Interviewer: The target is FlaF, a bacterial flagellar protein, and the binder is an 80-residue minibinder. What kind of surface does the target offer? Here are both starting sequences.
Target: MQEATDAYTKVGKITRTPRDLEASLLLKAASQLQSIKDNWGSESEKLEEALLYNRKLWTIFMSTITQADNPMPIDVKNNIASLGAFVLHQTLVVQNGPGTSDMLTSLISINRELAAGLHASAA
Starting binder: SAREVLREVVALVAQYFERRSGDPEEALEELLEFAEEVAELHVEIYAPDEDEDDREDVRLQVAAILEELAREYEEEVRAQ

Backbone model:
């Protein structure tokens, strides 16, 4: 049942707009980080994977705004660039030293705020 | 500029792999693998309806941009 459902879900994603999919991926990354924040210390092995996933997402967003044919409004591109630079730097800081759960809060908030903005643009 | 921001992105990711690995050759391999993984995810987000050949073309374009920036970063670090 799960395998058939997973296959059907992948086909269904073909019809979604990029804004909705982008938002859901940002929320997934935020959810992973939130779980680690809530279980700080016991889920440390998951932190590296969650940060890597968020890093991939933000690299993608930064890459898309550099393409000449990207139709996003300039204000959105500027916001993504500013937020992305911070996210990627903060992710490196968290990985490189002992941190507190508070260091994850900004990453979680930024992902949720961008996701909300993307949902509003999709409407 | 948008290209300069993306250069900063690649530099930050490169620094992560350099610190994790401690071996420059392994760090470069991981950075290139990361670029390929990003390109694959990009295609799933932005080209889900395209056929396999068109998806591959998009994937190669994205990977090439990131790999070009990775090579620029490597040259810059070597010059130091």
């Amino acid at each position: 049942m799960q395998e058939a459902t997973d296959a059907y879900t992948k086909v269904g994603k073909i019809t979604r707009t990029p804004r909705d999919l982008e938002a859901s991926l940002l929320l997934k990354a935020a959810s992973q980080l939130q779980s680690i924040k809530d279980n700080w210390g016991s889920e440390s092995e998951k932190l590296e994977e969650a940060l890597l996933y968020n890093r991939k997402l933000w690299t993608i967003f930064m890459s898309t705004i550099t393409q000449a044919d990207n139709p996003m409004p300039i204000d959105v591109k500027n916001n993504i660039a500013s937020l992305g630079a911070f996210v990627l730097h903060q992710t490196l800081v968290v990985q490189n030293g002992p941190g507190t759960s508070d260091m994850l809060t900004s990453l979680i908030s930024i992902n949720r705020e961008l996701a909300a903005g993307l949902h509003a643009s999709a409407a | 500029s948008a290209r300069e921001v993306l250069r900063e992105v690649v530099a930050l990711v490169a620094q992560y792999f350099e610190r994790r690995s401690g071996d420059p050759e392994e760090a470069l391999e991981e950075l290139l693998e990361f670029a390929e993984e990003v390109a694959e995810l990009h295609v799933e987000i932005y080209a889900p309806d395209e056929d396999e050949d068109d998806r591959e073309d998009v994937r190669l374009q994205v990977a090439a941009i990131l790999e070009e920036l990775a090579r620029e970063y490597e040259e810059e670090v070597r010059a130091q």

Designer: The site is mostly helical. Its greasy patch includes the target's Leu25, Leu52, Ile60, Met62 and Leu88, and around it lie polar or charged residues such as Glu22, Glu48, Arg55, Lys56 and Thr66. The binder's first two helices make most of the contacts, and its third adds Leu66 against the target's Thr59. Every structure here, and every gain, loss or tie, is a computed estimate, not a measurement.

Interviewer: Start with p.Val5Ile on helix 1. How should this variant be ranked against the working design in binding the target?

Designer: Val5 only grazes the target's Met62 and Ala81. The variant is predicted to rank above the working design, so it is carried forward. Ile5 now rests against the target's Thr66. The likely reason is that a slightly larger greasy side chain fills more of a loosely covered spot.

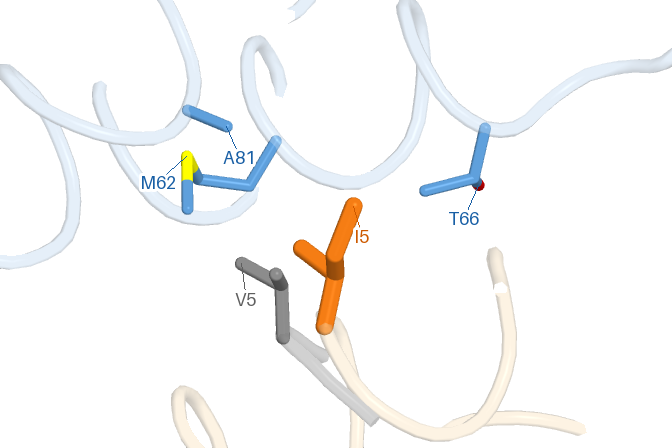
The p.Val5Ile change, with the old side chain gray, the new one orange, and the target's Met62, Thr66 and Ala81 blue. Each close-up shows one of several predicted models, with close polar atoms joined by dashes; the discussion ignores those that don't recur across predictions.

Interviewer: Next, p.Phe34Tyr + p.Leu41Met, both on helix 2. Give me a call: keep, cut, or indifferent?

Designer: Phe34 lies against the target's Leu52, Arg55, Lys56 and Thr59, while Leu41 touches its Ile60. The call is keep: predicted binding improves, and both changes join the working design. Tyr34 holds the same neighbours and adds hydrogen bonds to Thr59 and to the backbone of Arg55. Met41 reaches Tyr53, Lys56 and Leu57 as well as Ile60. Added polar and greasy contacts may both help, but the pair was tried together, so neither earns the credit alone.

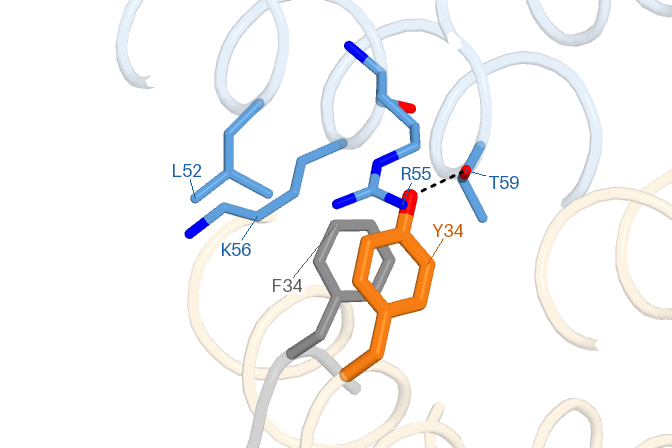
The p.Phe34Tyr change, with the target's Leu52, Arg55, Lys56 and Thr59.

Interviewer: Now p.Leu6Ile, on helix 1. Does it improve the affinity of this binder for the target?

Designer: Leu6 sits against the target's Met62, Ser63 and Thr66. No, predicted affinity drops, and by a lot, so the working design keeps Leu6. Ile6 touches the same three residues, though the binder's Arg20 loses its salt bridge to the target's Glu48. Isoleucine is as greasy as leucine but branches nearer the backbone, so shape may be the trouble; the contacts alone don't settle it.

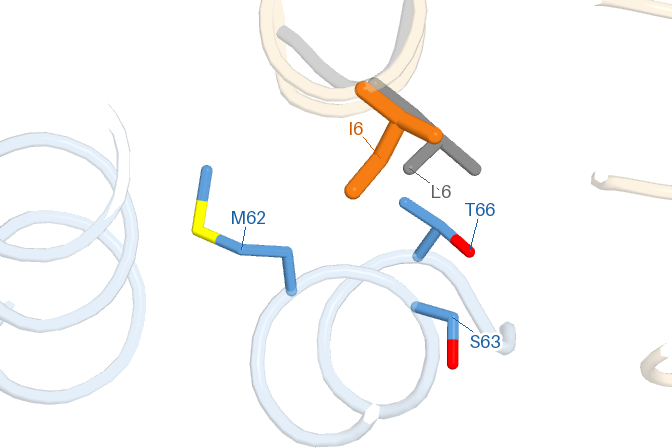
The p.Leu6Ile change, with the target's Met62, Ser63 and Thr66.

Interviewer: Same position, p.Leu6Met. True or false: this variant would outperform the working design in binding the target?

Designer: The residue being replaced is again Leu6, against Met62, Ser63 and Thr66. False: the two are predicted to tie, and the working design stays put. Met6 keeps all three neighbours. Methionine is similar in size, greasy and unbranched, which probably explains why the swap is tolerated.

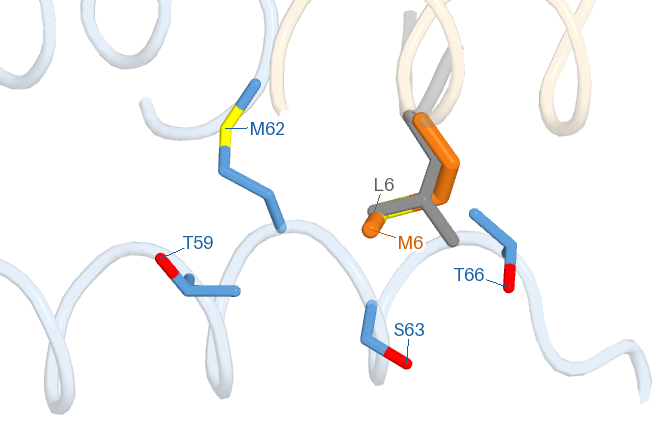
The p.Leu6Met change, with the target's Thr59, Met62, Ser63 and Thr66.

Interviewer: What about p.Ile45Val + p.Leu66Gly? Where does that variant rank against the working design?

Designer: Ile45, on helix 2, packs against the target's Leu25. Leu66, on helix 3, covers its Thr59. The variant is predicted to rank far below the working design and is dropped. Val45 still meets Leu25, but Gly66 has no side chain to offer and leaves Thr59 uncovered. That lost greasy contact may matter, though this pair can't separate the two changes.

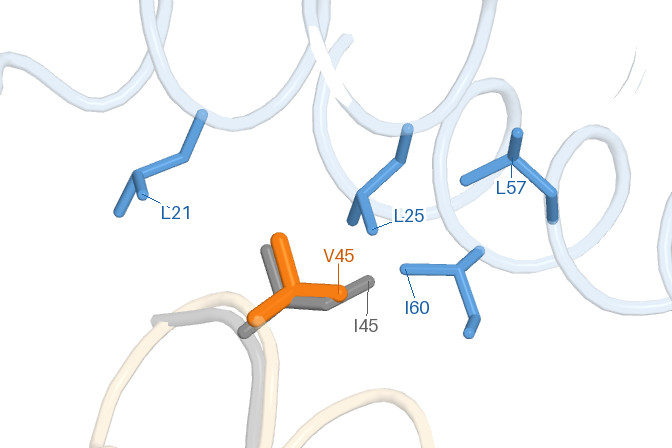
The p.Ile45Val change, with the target's Leu21, Leu25, Leu57 and Ile60.

Interviewer: Then p.Ala2Asn + p.Ile65Ser: keep, cut, or indifferent?

Designer: Ala2, near the start of helix 1, rests on the target's Thr66. Ile65, on helix 3, makes slight contact with its Gln67. Cut: binding is predicted to be much worse. Asn2 still meets Thr66, while Ser65 touches nothing steadily. Both changes swap a nonpolar side chain for a polar one, which may be costly, but the contacts explain little of so large a fall and don't say which change is to blame.

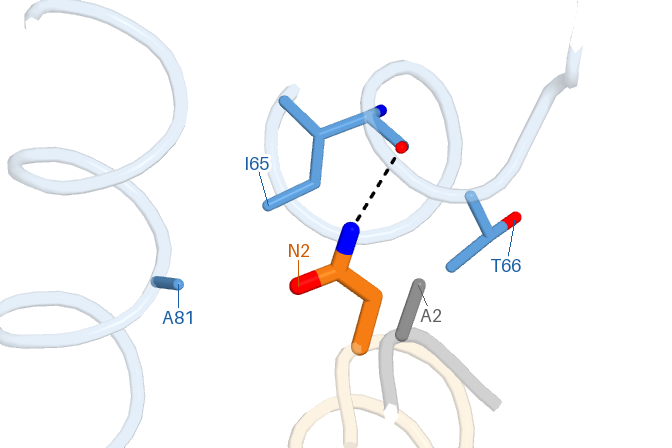
The p.Ala2Asn change, with the target's Ile65, Thr66 and Ala81.

Interviewer: On helix 1 again, p.Val9Ala. Does this change improve the predicted affinity?

Designer: Val9 packs against the target's Met62 and Leu88. Yes, affinity is predicted to improve, and Ala9 enters the working design. Ala9 keeps Met62 but gives up Leu88, which the binder's Leu12 now covers. Val13 also gains the target's Arg55, while Arg20 loses its salt bridge to Glu48. Perhaps the smaller side chain makes room for its neighbours to settle better.

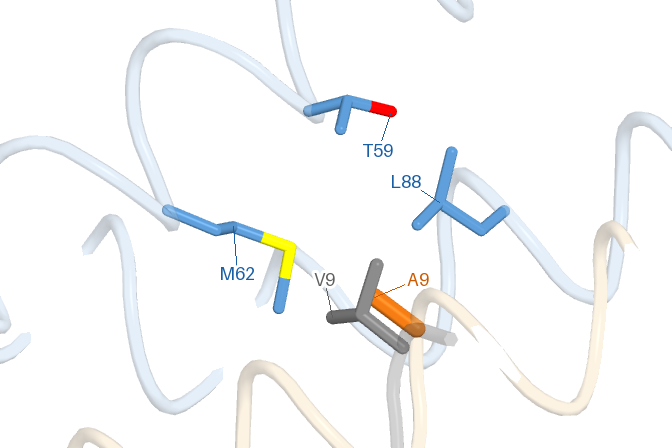
The p.Val9Ala change, with the target's Thr59, Met62 and Leu88.

Interviewer: Consider p.Asp49Gly + p.Asp54Glu, in a loop and on helix 3. True or false: the variant would outperform the working design?

Designer: Neither aspartate has a steady contact with the target. False: a tie is predicted, so the working design is unchanged. Gly49 and Glu54 don't touch the target either. Elsewhere, Arg20 regains its salt bridge to Glu48 and Ile45 meets Ile60, without a predicted gain. Positions this far from the interface probably have little direct say in binding.

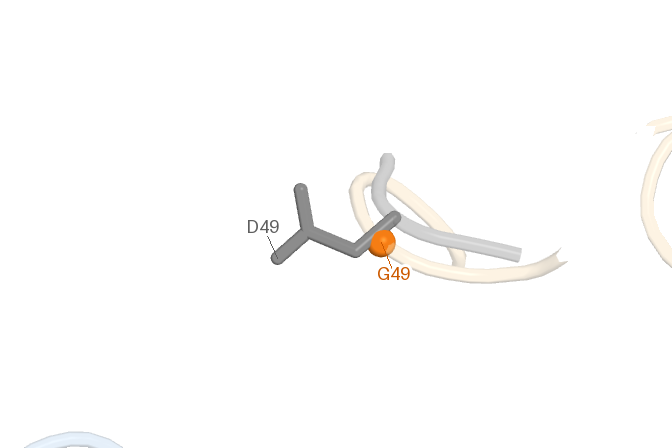
The p.Asp49Gly change, with no target residue close enough to draw.

Interviewer: Take p.Ala2Leu + p.Glu37Tyr. Above, below, or level with the working design?

Designer: Ala2 touches the target's Thr66. Glu37, on helix 2, packs on Lys56 and forms a salt bridge with it. The prediction is far below, and the variant is set aside. The model doesn't settle on a trustworthy arrangement, so there are no new contacts to describe. Tyrosine can't replace glutamate's negative charge opposite Lys56, which may contribute, but the larger residue at position 2 is an equally open suspect.

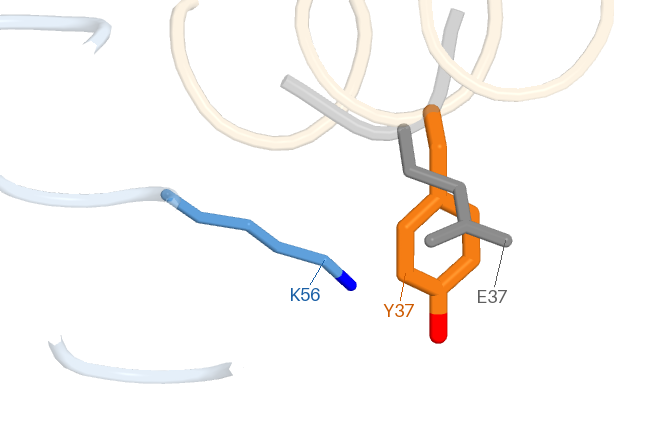
The p.Glu37Tyr change laid onto the earlier design's pose, with the target's Lys56.

Interviewer: Back to position 6 with p.Leu6Val. Keep, cut, or indifferent?

Designer: In the working design, Leu6 still covers the target's Met62, Ser63 and Thr66. Cut: predicted binding worsens. Val6 holds Ser63 and Thr66 but loses Met62. Valine is shorter than leucine and also branches near the backbone, like isoleucine, so either trait could count against it.

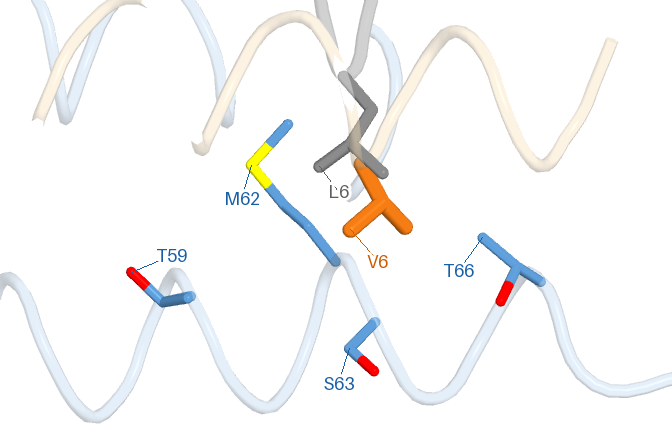
The p.Leu6Val change, with the target's Thr59, Met62, Ser63 and Thr66.

Interviewer: On helix 2, p.Tyr46Ile. Would it improve the binder's affinity for the target?

Designer: Tyr46 packs against the target's Glu22 and Thr64 and hydrogen-bonds to Glu22. No, affinity is predicted to drop sharply, so Tyr46 stays. Ile46 still leans on Glu22 but loses the hydrogen bond and its contact with Thr64. His42 picks up Thr64 and Ala9 picks up Leu88, evidently not enough to compensate. A purely greasy side chain seems a poor partner for a charged glutamate.

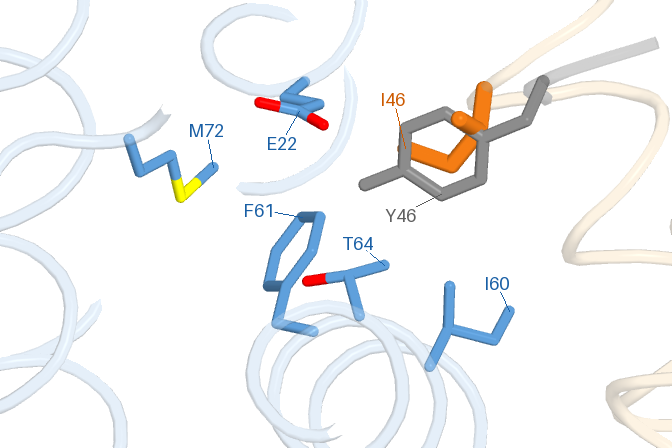
The p.Tyr46Ile change, with the target's Glu22, Ile60, Phe61, Thr64 and Met72.

Interviewer: And p.Gln15Arg, on helix 1. True or false: it would outperform the working design?

Designer: Gln15 makes only passing contact with the target's Leu92. False: the two are predicted to tie, and Gln15 remains. Arg15 has no steady contact. Nearby, Leu12 loses Leu88, and Tyr16 trades Arg55 for Asn96. The original side chain contributed little, so replacing it probably costs little.

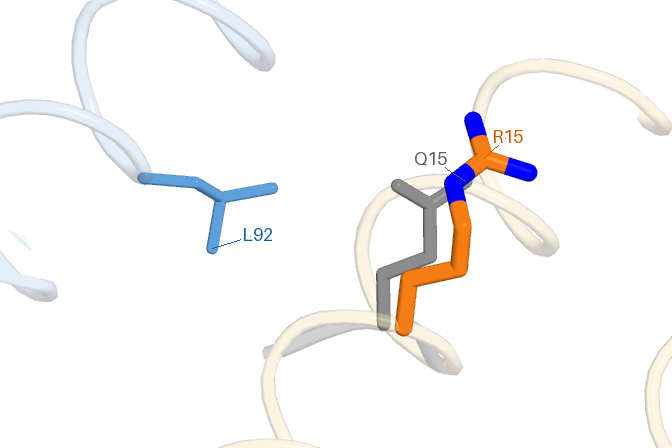
The p.Gln15Arg change, with the target's Leu92.

Interviewer: Now p.Leu6Ile + p.Val62Ile. How does that variant rank?

Designer: Leu6 covers Met62, Ser63 and Thr66 on the target. The binder's own Val62, on helix 3, brushes the target's Ser63. The variant is predicted to rank below the working design and goes no further. Ile6 loses Met62, Ile62 shifts its light touch to Gln67, and Leu66 lets go of Thr59, although Arg20 regains Glu48. Branching at position 6 may again be unwelcome, but the second change clouds the reading.

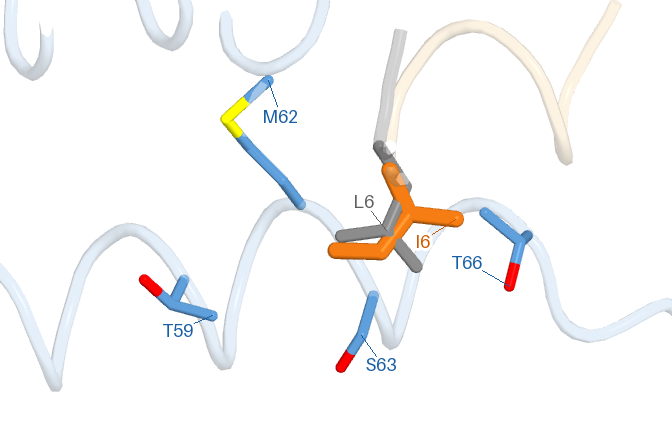
The p.Leu6Ile change, with the target's Thr59, Met62, Ser63 and Thr66.

Interviewer: Give me a call on p.Leu12Gln, also on helix 1: keep, cut, or indifferent?

Designer: Leu12 packs against the target's Leu88 and His89. Cut: binding is predicted to worsen. Gln12 hydrogen-bonds to the backbone of His89 and touches Leu92, but abandons Leu88. Arg20, Ile45 and Tyr46 gain contacts elsewhere, yet the prediction still falls. A polar side chain is likely a weak substitute for leucine beside a greasy residue.

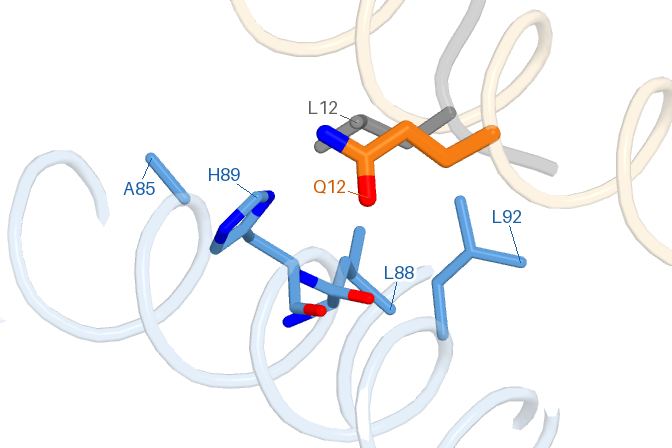
The p.Leu12Gln change, with the target's Ala85, Leu88, His89 and Leu92.

Interviewer: Does p.Tyr16Phe, on helix 1, improve the affinity?

Designer: Tyr16 hydrogen-bonds to the target's Glu48 and packs on Arg55, Leu92 and Gln95. No, predicted affinity holds steady, so the working design keeps Tyr16. Phe16 loses the hydrogen bond and Arg55, keeps Leu92 and Gln95, and adds Asn96. Arg20 now forms a salt bridge with Glu48, which may make up for the missing hydroxyl.

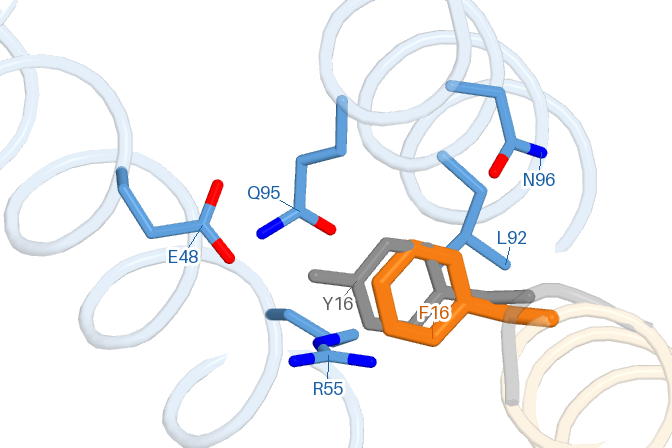
The p.Tyr16Phe change, with the target's Glu48, Arg55, Leu92, Gln95 and Asn96.

Interviewer: Then p.Ala2Ile + p.Tyr46Trp. True or false: this variant would outperform the working design?

Designer: Ala2 rests on Thr66; Tyr46 packs on Glu22 and Thr64 and hydrogen-bonds to Glu22. False: it is predicted to underperform badly, and is discarded. Its modelled placement is too uncertain to read contacts from. Tryptophan is aromatic but bulkier than tyrosine, and isoleucine is bulkier than alanine, so crowding is possible at either position.

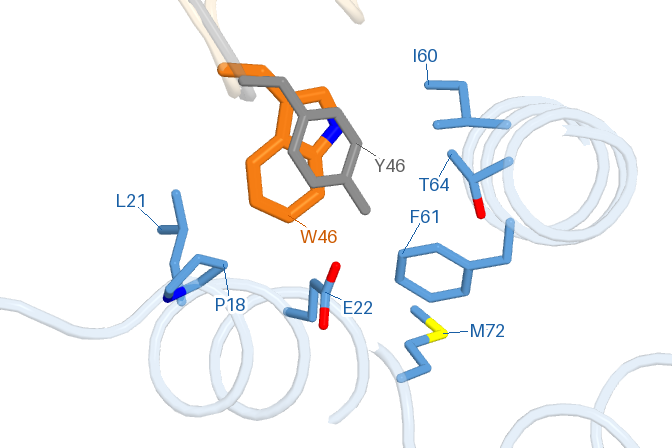
The p.Tyr46Trp change laid onto the earlier design's pose, with the target's Pro18, Leu21, Glu22, Ile60, Phe61, Thr64 and Met72.

Interviewer: How about p.Glu8Phe + p.Leu66Gln against the working design?

Designer: Glu8, on helix 1, grazes the target's Ala85, and Leu66 packs on Thr59. The predicted rank is far below, so neither change is kept. Phe8 finds no steady partner, and Gln66 only skims Thr59 and Ser63. Replacing greasy Leu66 with a polar residue may hurt, but Phe8 could share the blame.

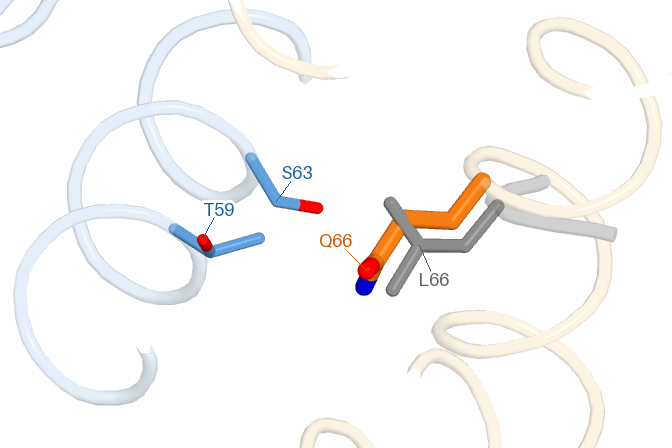
The p.Leu66Gln change, with the target's Thr59 and Ser63.

Interviewer: And p.Leu66Thr by itself: keep, cut, or indifferent?

Designer: Leu66 is the helix 3 residue covering Thr59. Cut: predicted binding is much worse. Thr66 makes no steady contact, Tyr16 loses Glu48 and Arg55 while gaining Asn96, and Tyr34 loses Leu52. Threonine is smaller and more polar than leucine, which probably leaves this spot poorly filled. Here the fall belongs to position 66 alone.

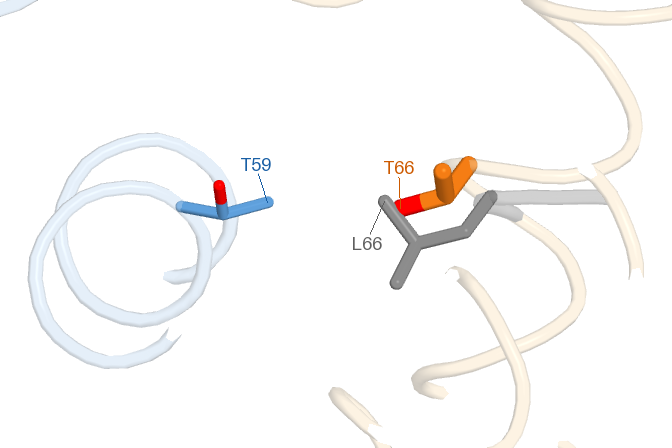
The p.Leu66Thr change, with the target's Thr59.

Interviewer: Which design stands as the best overall?

Designer: The one carrying p.Val5Ile + p.Val9Ala + p.Phe34Tyr + p.Leu41Met. It is predicted to bind far better than the starting design, though whether it truly binds is unknown.
Final binder: SAREILREAVALVAQYFERRSGDPEEALEELLEYAEEVAEMHVEIYAPDEDEDDREDVRLQVAAILEELAREYEEEVRAQ

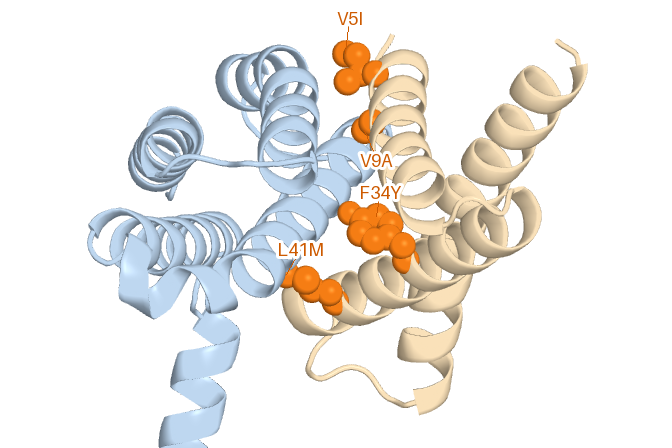
The whole final complex, with the target pale blue, the binder pale orange, and the side chains that differ from the start as orange spheres.

Interviewer: What, then, does this target want from a binder?

Designer: On helix 1, the predictions favor an unbranched greasy residue at position 6, leucine or methionine, against Met62, Ser63 and Thr66. They favor leucine over glutamine at 12, beside Leu88, isoleucine over valine at 5, and small alanine at 9. Position 16 accepts tyrosine or phenylalanine, and position 15 is forgiving.

On helix 2, tyrosine at 46 suits Glu22 and Thr64 better than isoleucine does. Tyrosine at 34 and methionine at 41 are favored as a pair. Glutamate at 37 matches Lys56 by charge, but its value was never isolated. On helix 3, leucine at 66 looks important: threonine alone brings a large predicted loss, and the variants with glycine or glutamine there also fall far.

The things to avoid are valine or isoleucine at 6, polar or missing side chains at 66, and loss of the tyrosine at 46. Every variant that changes Ala2 does far worse, but always alongside another change, so keeping it is a cautious choice, not a proven rule.